# Substitutions in a nanobody directed at a bacterial cytotoxin

A phenylalanine on a strand near the N terminus marks this site on the target, a bacterial cytotoxin. Around it lie helices bearing aromatic residues and several lysines. The binder was a nanobody (VHH) of 119 residues. All structures and binding effects described here were predicted by computation, and none was measured.

Target sequence: MEFIFTDRFKKSYKKLSKDEQKALHKKLSLMSRNTHHPSLRTKKVQGTNDIFECSVSMSIRMTWKYDRESIVLRVVGKHDEVLKNP

Starting nanobody: QVQLAETGGGLVQPGGARTLSCAASESFLILQTRGWYRQAPGKPRELVAEIRISGSTNYGDSLKGRFTISRDNAANTVNLQMNNLAPEDTALYYCNARGRTSRGREEYWGQGTQVTVSS

Co-folded model of the target and the binder:
């Protein structure tokens, strides 16, 4: 599957530490092959029709939605901040 | 503004090796599909190698397994290892980054670095 990078995702990516970015790169590699890879812990965001979340690290989450055969990356950051506005 | 910068070009003898490196001004570009292209005088630009976020690679047909693309996330660079160079490899080598955004496709090119293989 192919990624679509939103401006919001790009901005949130830049705020991550180098270690958090490294963790994200690993998760994106896995996600490109299988969005349901066990280490992602993928689940649908409650209260939304079509937004999904996964674990990047212990405290970092990211959200996306599907657009046909593409993955629209929405935001990455701290759990509480991400889920306030997924 | 987004900038890509190639380094590592120059004069090399036949049979020699060289590593090209591509640095990006924006850290998110390491997430995109990254590639190397080349253009010899009077010829069209051709794909040398590309690498996706998944780690999968694609190489131009004429390279015969002599070239290897790799991504160095710590250095934020994309590198091209070129081995067993021959005069036909003489070209201007460009790095490239491409991806999809909410506004459509985006593509960035470096200025190019010359590799000259002298007989």
């Amino acid at each position: 599957m192919e990624f679509i990078f939103t401006d919001r995702f790009k901005k949130s990516y830049k705020k991550l530490s180098k270690d958090e970015q490294k963790a994200l790169h690993k998760k994106l590699s896995l996600m490109s092959r299988n969005t349901h890879h066990p280490s992602l812990r993928t689940k649908k965001v409650q209260g939304t029709n079509d937004i999904f979340e996964c674990s990047v690290s212990m405290s970092i989450r990211m959200t996306w939605k599907y657009d046909r055969e593409s993955i629209v990356l929405r935001v990455v950051g701290k759990h509480d901040e991400v889920l306030k506005n997924p | 503004q987004v900038q890509l910068a190639e380094t590592g070009g120059g004069l090399v003898q036949p049979g020699g090796a060289r590593t090209l490196s591509c640095a990006a001004s924006e850290s998110f570009l390491i997430l995109q599909t990254r590639g190397w292209y080349r253009q010899a005088p009077g010829k069209p630009r051709e794909l040398v190698a590309e690498i996706r976020i998944s780690g999968s690679t694609n190489y131009g047909d004429s390279l015969k397994g002599r070239f290897t693309i790799s991504r160095d996330n710590a250095a934020n660079t994309v590198n091209l290892q070129m081995n067993n160079l021959a005069p036909e490899d003489t070209a201007l080598y460009y790095c490239n980054a491409r991806g999809r955004t909410s506004r459509g496709r985006e593509e960035y090119w470096g200025q190019g670095t010359q590799v000259t293989v002298s007989s």

Numbering runs sequentially along each chain rather than following an antibody scheme. All substitutions were in the nanobody, and each trial was built on and compared with the best design so far.

## CDR2, CDR3 and the target's first strand

Trial 1 changed I to P at position 53 and R to S at position 100. In CDR2, I53 had packed against target F3 and L28. In CDR3, R100 had formed a salt bridge with target E2, packed on E2 and I4, and hydrogen-bonded to S70 and the F5 backbone. The predicted effect was strongly negative. P53 only grazed target F3, and S100 kept just the backbone bond, so lost packing and lost charge pairing may both have contributed.

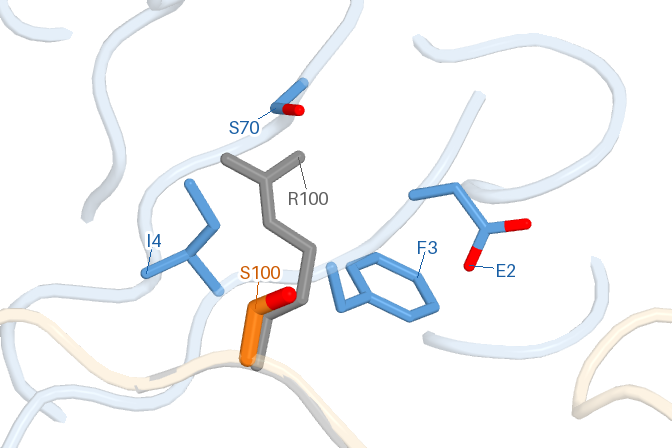
R to S at position 100 beside target E2, F3, I4 and S70, with the old side chain gray, the new one orange and target residues blue. These views use one predicted model apiece and draw its polar contacts as dashes; the text goes by what most predictions agree on, which may be fewer bonds.

Trial 2 combined F to D at position 28, I to Q at position 53 and T to Y at position 101. In CDR1, F28 had rested on target K10 and Y13, while I53 covered target F3 and L28 and T101 brushed target I4, F5 and K10. The variant ranked far lower. It could not be placed reliably on the target, perhaps because polar groups had replaced hydrophobic anchors.

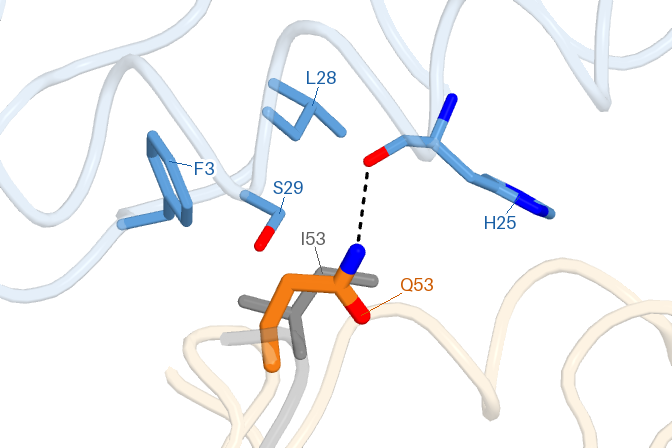
I to Q at position 53, with target F3, H25, L28 and S29.

Trial 3 changed S to T at position 102 and R to H at position 103. S102 had scarcely reached target I4 and F5, and R103 had formed a salt bridge with target D7 while lying near the like-charged K10. The pair was predicted to stabilize the complex and was carried forward. T102 made a backbone hydrogen bond with target F5 and packed on T6, and H103 hydrogen-bonded to target D7. Either a closer fit along the strand or relief of charge repulsion could explain the gain.

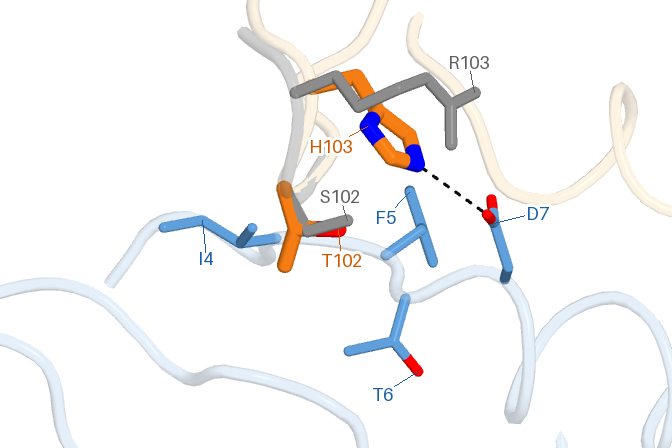
S to T at position 102 and R to H at position 103, with target I4, F5, T6 and D7.

## The surface around target F3 and F5

Trial 4 changed Q to F at position 32, where the CDR1 glutamine had made only glancing contact with target F5. The predicted effect was positive, and the substitution was kept. F32 packed on target F5, while nanobody T101 settled against target F5 and K10, and H103 against target D7. A phenyl ring probably covered the aromatic surface better than a polar amide.

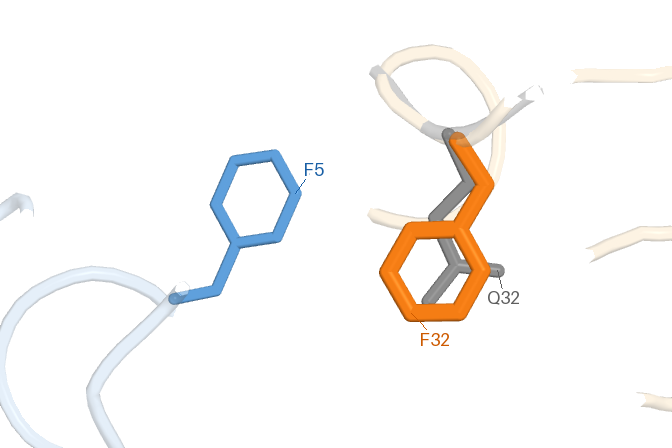
Q to F at position 32, with target F5.

Trial 5 made the substitutions I to P at position 53, S to R at position 56 and R to S at position 100. I53 had packed on target F3 and L28, S56 had no lasting contact, and R100 had engaged target E2, I4, F5 and S70. This design ranked far lower. Neither P53 nor R56 held on to the target. S100 hydrogen-bonded to target E2 and the F5 backbone, probably a poor exchange for arginine's charge and reach.

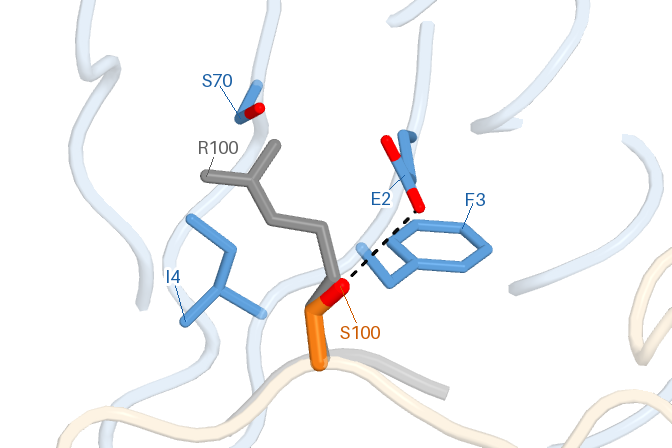
R to S at position 100, with target E2, F3, I4 and S70.

Trial 6 paired I to P at position 53, the residue against target F3 and L28, with S to R at position 56, which had no steady partner. The pair was predicted to destabilize the complex greatly. The P53 backbone hydrogen-bonded to target H25, but the hydrophobic packing was gone and R56 found no partner. Retaining R100 was evidently not enough.

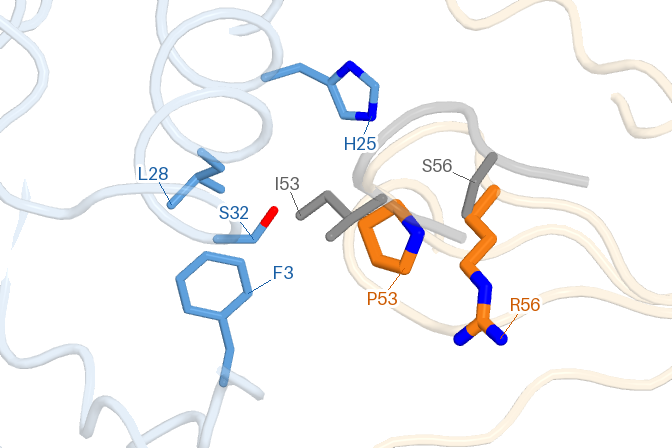
I to P at position 53 and S to R at position 56, with target F3, H25, L28 and S32.

Trial 7 changed only I to P at position 53, again at the contact with target F3 and L28. The predicted effect was large and negative. P53 made no persistent contact, and nanobody T101 no longer packed on target K10. In this background proline alone sufficed for a large loss, plausibly because its short ring left the hydrophobic patch uncovered.

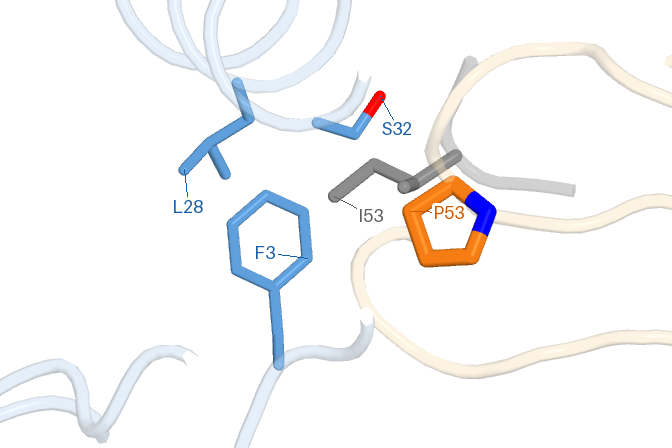
I to P at position 53, with target F3, L28 and S32.

Trial 8 applied I to P at position 53 and R to S at position 100 to the design now carrying F32, T102 and H103. As before, I53 had covered target F3 and L28, and R100 had engaged target E2, I4, F5 and S70. The variant ranked much lower. P53 packed on target F3 but not L28, and S100 retained only its bond to the target F5 backbone. Serine's share of the loss was unclear, since proline had been costly alone.

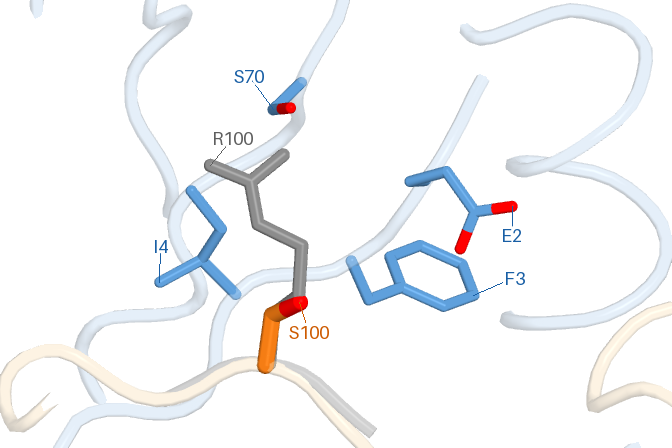
R to S at position 100, with target E2, F3, I4 and S70.

## CDR1 and the target helices

Trial 9 changed I to L at position 30, R to M at position 34 and I to P at position 53. I30 had lightly touched target Y13 and H25, R34 had no steady contact, and I53 had packed on target F3 and L28. The combination ranked higher and became the best design so far. L30 packed on target Y13, and P53 packed on target F3 and F5 while its backbone hydrogen-bonded to H25. Nanobody L31 moved from target L28 to F9, and framework R71 gained a hydrogen bond to target H25. M34 stayed out of steady contact. The accompanying substitutions may have reseated the loops so that proline fitted, although their separate roles were not resolved.

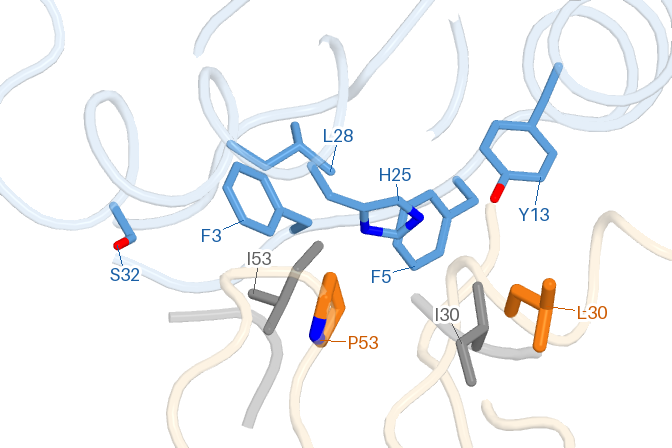
I to P at position 53 and I to L at position 30, with target F3, F5, Y13, H25, L28 and S32.

Trial 10 introduced L to I at position 30, F to E at position 32 and T to S at position 102. L30 had packed on target Y13 and F32 on target F5, while T102 had bonded to the target F5 backbone and packed on T6. The predicted effect was strongly negative. I30 shifted to target H25, E32 merely skimmed target K10, and S102 kept the backbone bond without the packing. Each position gave up its earlier packing partner, which probably accounted for the loss.

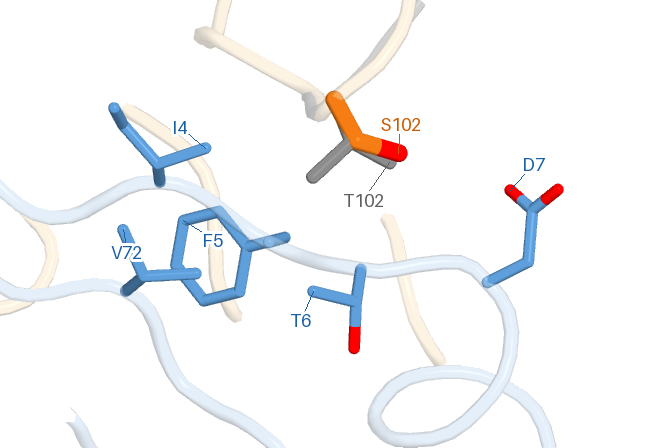
T to S at position 102, with target I4, F5, T6, D7 and V72.

Trial 11 changed L to D at position 30 and L to R at position 31. L30 had lain against target Y13, and L31 among target F5, F9, K10 and Y13. These substitutions were predicted to destabilize the complex severely. No dependable binding arrangement emerged, consistent with the cost of burying charges against a largely aromatic surface.

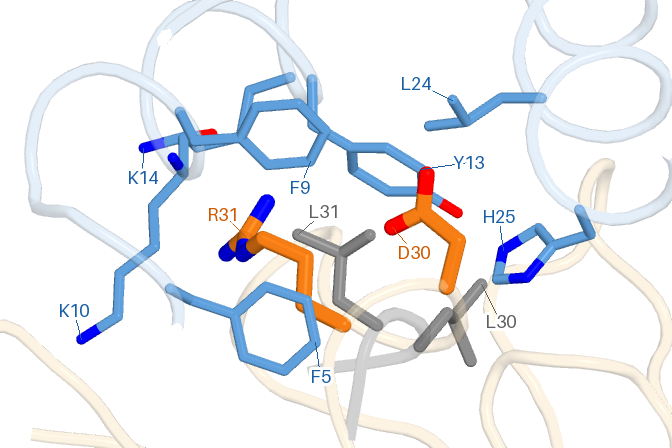
L to R at position 31 and L to D at position 30, laid onto the earlier design's pose, with target F5, F9, K10, Y13, K14, L24 and H25.

Trial 12 changed F to W at position 32, the ring packed against target F5. The design ranked far lower. W32 still packed on target F5, but nanobody F28, L30 and L31 lost their contacts with target K14, Y13 and F9, respectively. The larger indole seemed to displace the rest of CDR1.

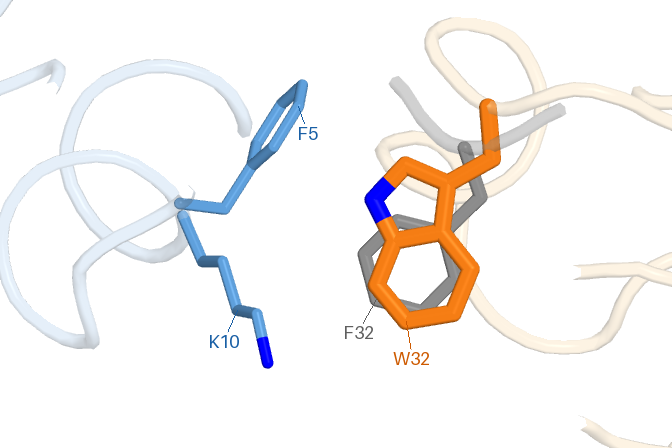
F to W at position 32, with target F5 and K10.

## Target K10, K14 and the neighboring aromatic residues

Trial 13 changed E to D at position 106, a CDR3 residue salt-bridged to target K10. The predicted effect was negative, though smaller than the preceding losses. D106 preserved the bridge, but nanobody L30 lost packing on target Y13, N73 its hydrogen bond to target Q21, and H103 its packing on target D7. The shorter side chain may have required a shift in pose, but the local contacts did not explain the result.

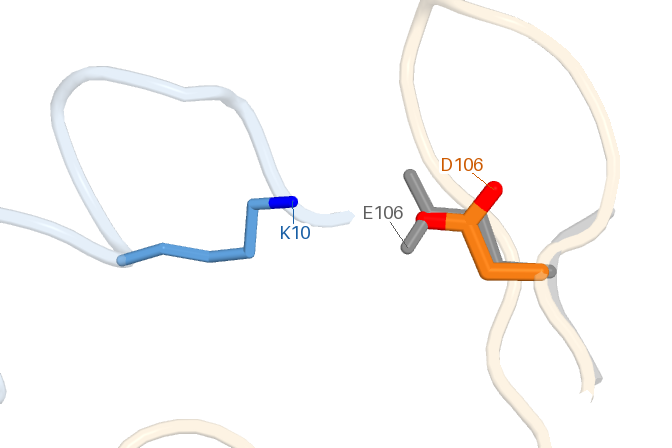
E to D at position 106, with target K10.

Trial 14 combined E to Y at position 26, R to L at position 100 and E to N at position 106. These residues had formed salt bridges with target K14, E2 and K10, respectively. The complex was predicted to be greatly destabilized. Y26 packed on target K14, L100 retained target I4 and the F5 backbone bond, and N106 hardly reached target K10. Packing apparently could not make up for the combined loss of charge pairs.

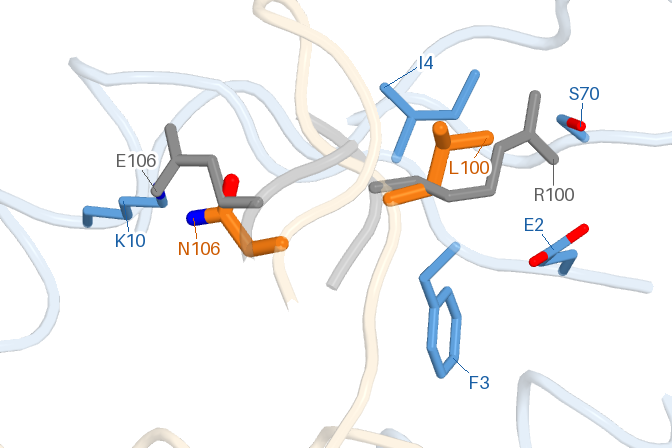
R to L at position 100 and E to N at position 106, with target E2, F3, I4, K10 and S70.

Trial 15 changed L to F at position 30, L to M at position 31 and R to S at position 100. The leucines had covered target Y13 and, for L31, also F5, F9 and K10, while R100 had engaged target E2, I4, F5 and S70. The variant ranked far lower. F30 only brushed target Y13 and H25, M31 kept the aromatic contacts but lost target K10, and S100 hydrogen-bonded to target E2 and the F5 backbone. Framework N73 also lost contacts with target Y13, Q21 and K22, suggesting a broader loosening.

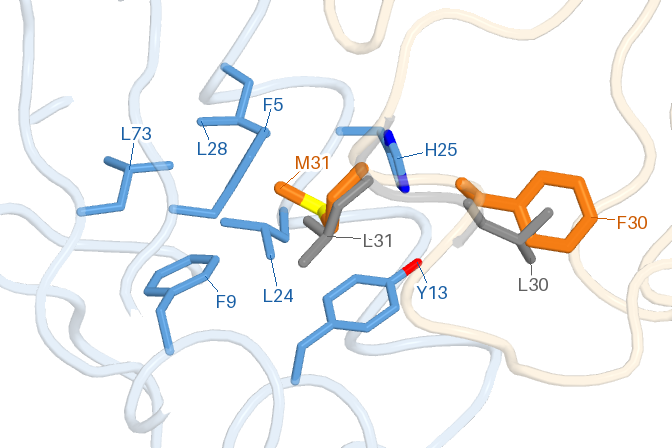
L to M at position 31 and L to F at position 30, with target F5, F9, Y13, L24, H25 and L28.

Trial 16 made the substitutions L to W at position 31, F to Y at position 32 and T to Y at position 101. L31 had packed on target F5, F9, K10 and Y13, and F32 on target F5, while T101 had grazed target I4, F5 and K10. The predicted effect was large and negative. W31 lost target F9, Y32 left target F5 for a faint contact with K10, and Y101 remained marginal. The salt bridge from nanobody E26 to target K14 also disappeared, so the added bulk probably disturbed the seating of CDR1.

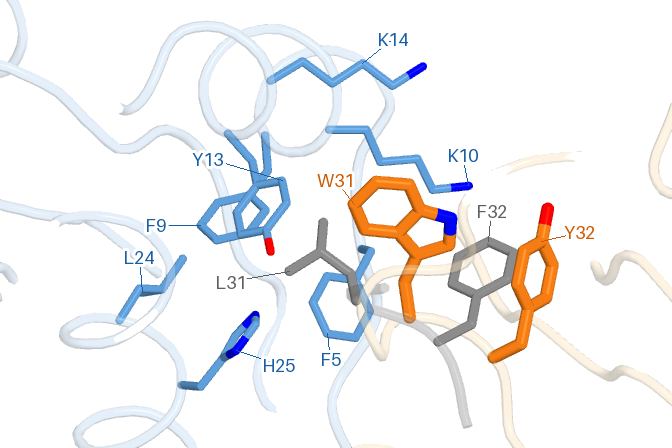
L to W at position 31 and F to Y at position 32, with target F5, F9, K10, Y13, K14, L24 and H25.

## The whole interface

The best design overall came from trial 9 and carried L30, F32, M34, P53, T102 and H103. It ranked far higher than the starting nanobody, and its interface was predicted with confidence.

Final nanobody: QVQLAETGGGLVQPGGARTLSCAASESFLLLFTMGWYRQAPGKPRELVAEIRPSGSTNYGDSLKGRFTISRDNAANTVNLQMNNLAPEDTALYYCNARGRTTHGREEYWGQGTQVTVSS

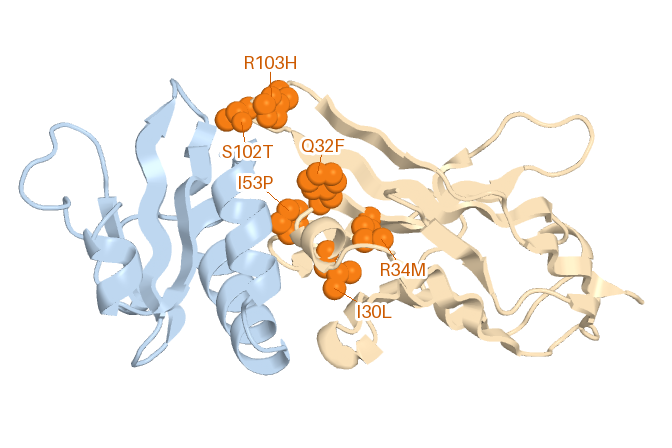
The whole final complex, with the target pale blue, the nanobody pale orange and side chains that differ from the start as orange spheres.

The predictions favored a closely fitted hydrophobic center, with nanobody F28 on target K10 and K14, L30 on target Y13, L31 among target F5, F9, K10 and Y13, and F32 on target F5. Phenylalanine at position 32 outranked both glutamine and tryptophan in single substitutions. Position 53 needed a nonpolar side chain against target F3, with proline favored only alongside L30 and M34.

Along the target's first strand, the favored design used the backbones of R100 and T102 to bond with target F5, and H103 to meet target D7. Around the center, nanobody R100, E26 and E106 paired with target E2, K14 and K10, and glutamate was preferred to aspartate at position 106. Framework R71, N73 and N76 added hydrogen bonds to the target's helical surface.

The predictions argued against charged or bulkier residues at positions 30 to 32, proline at position 53 on its own, and removal of the salt bridges, although most of these substitutions were examined only in combination.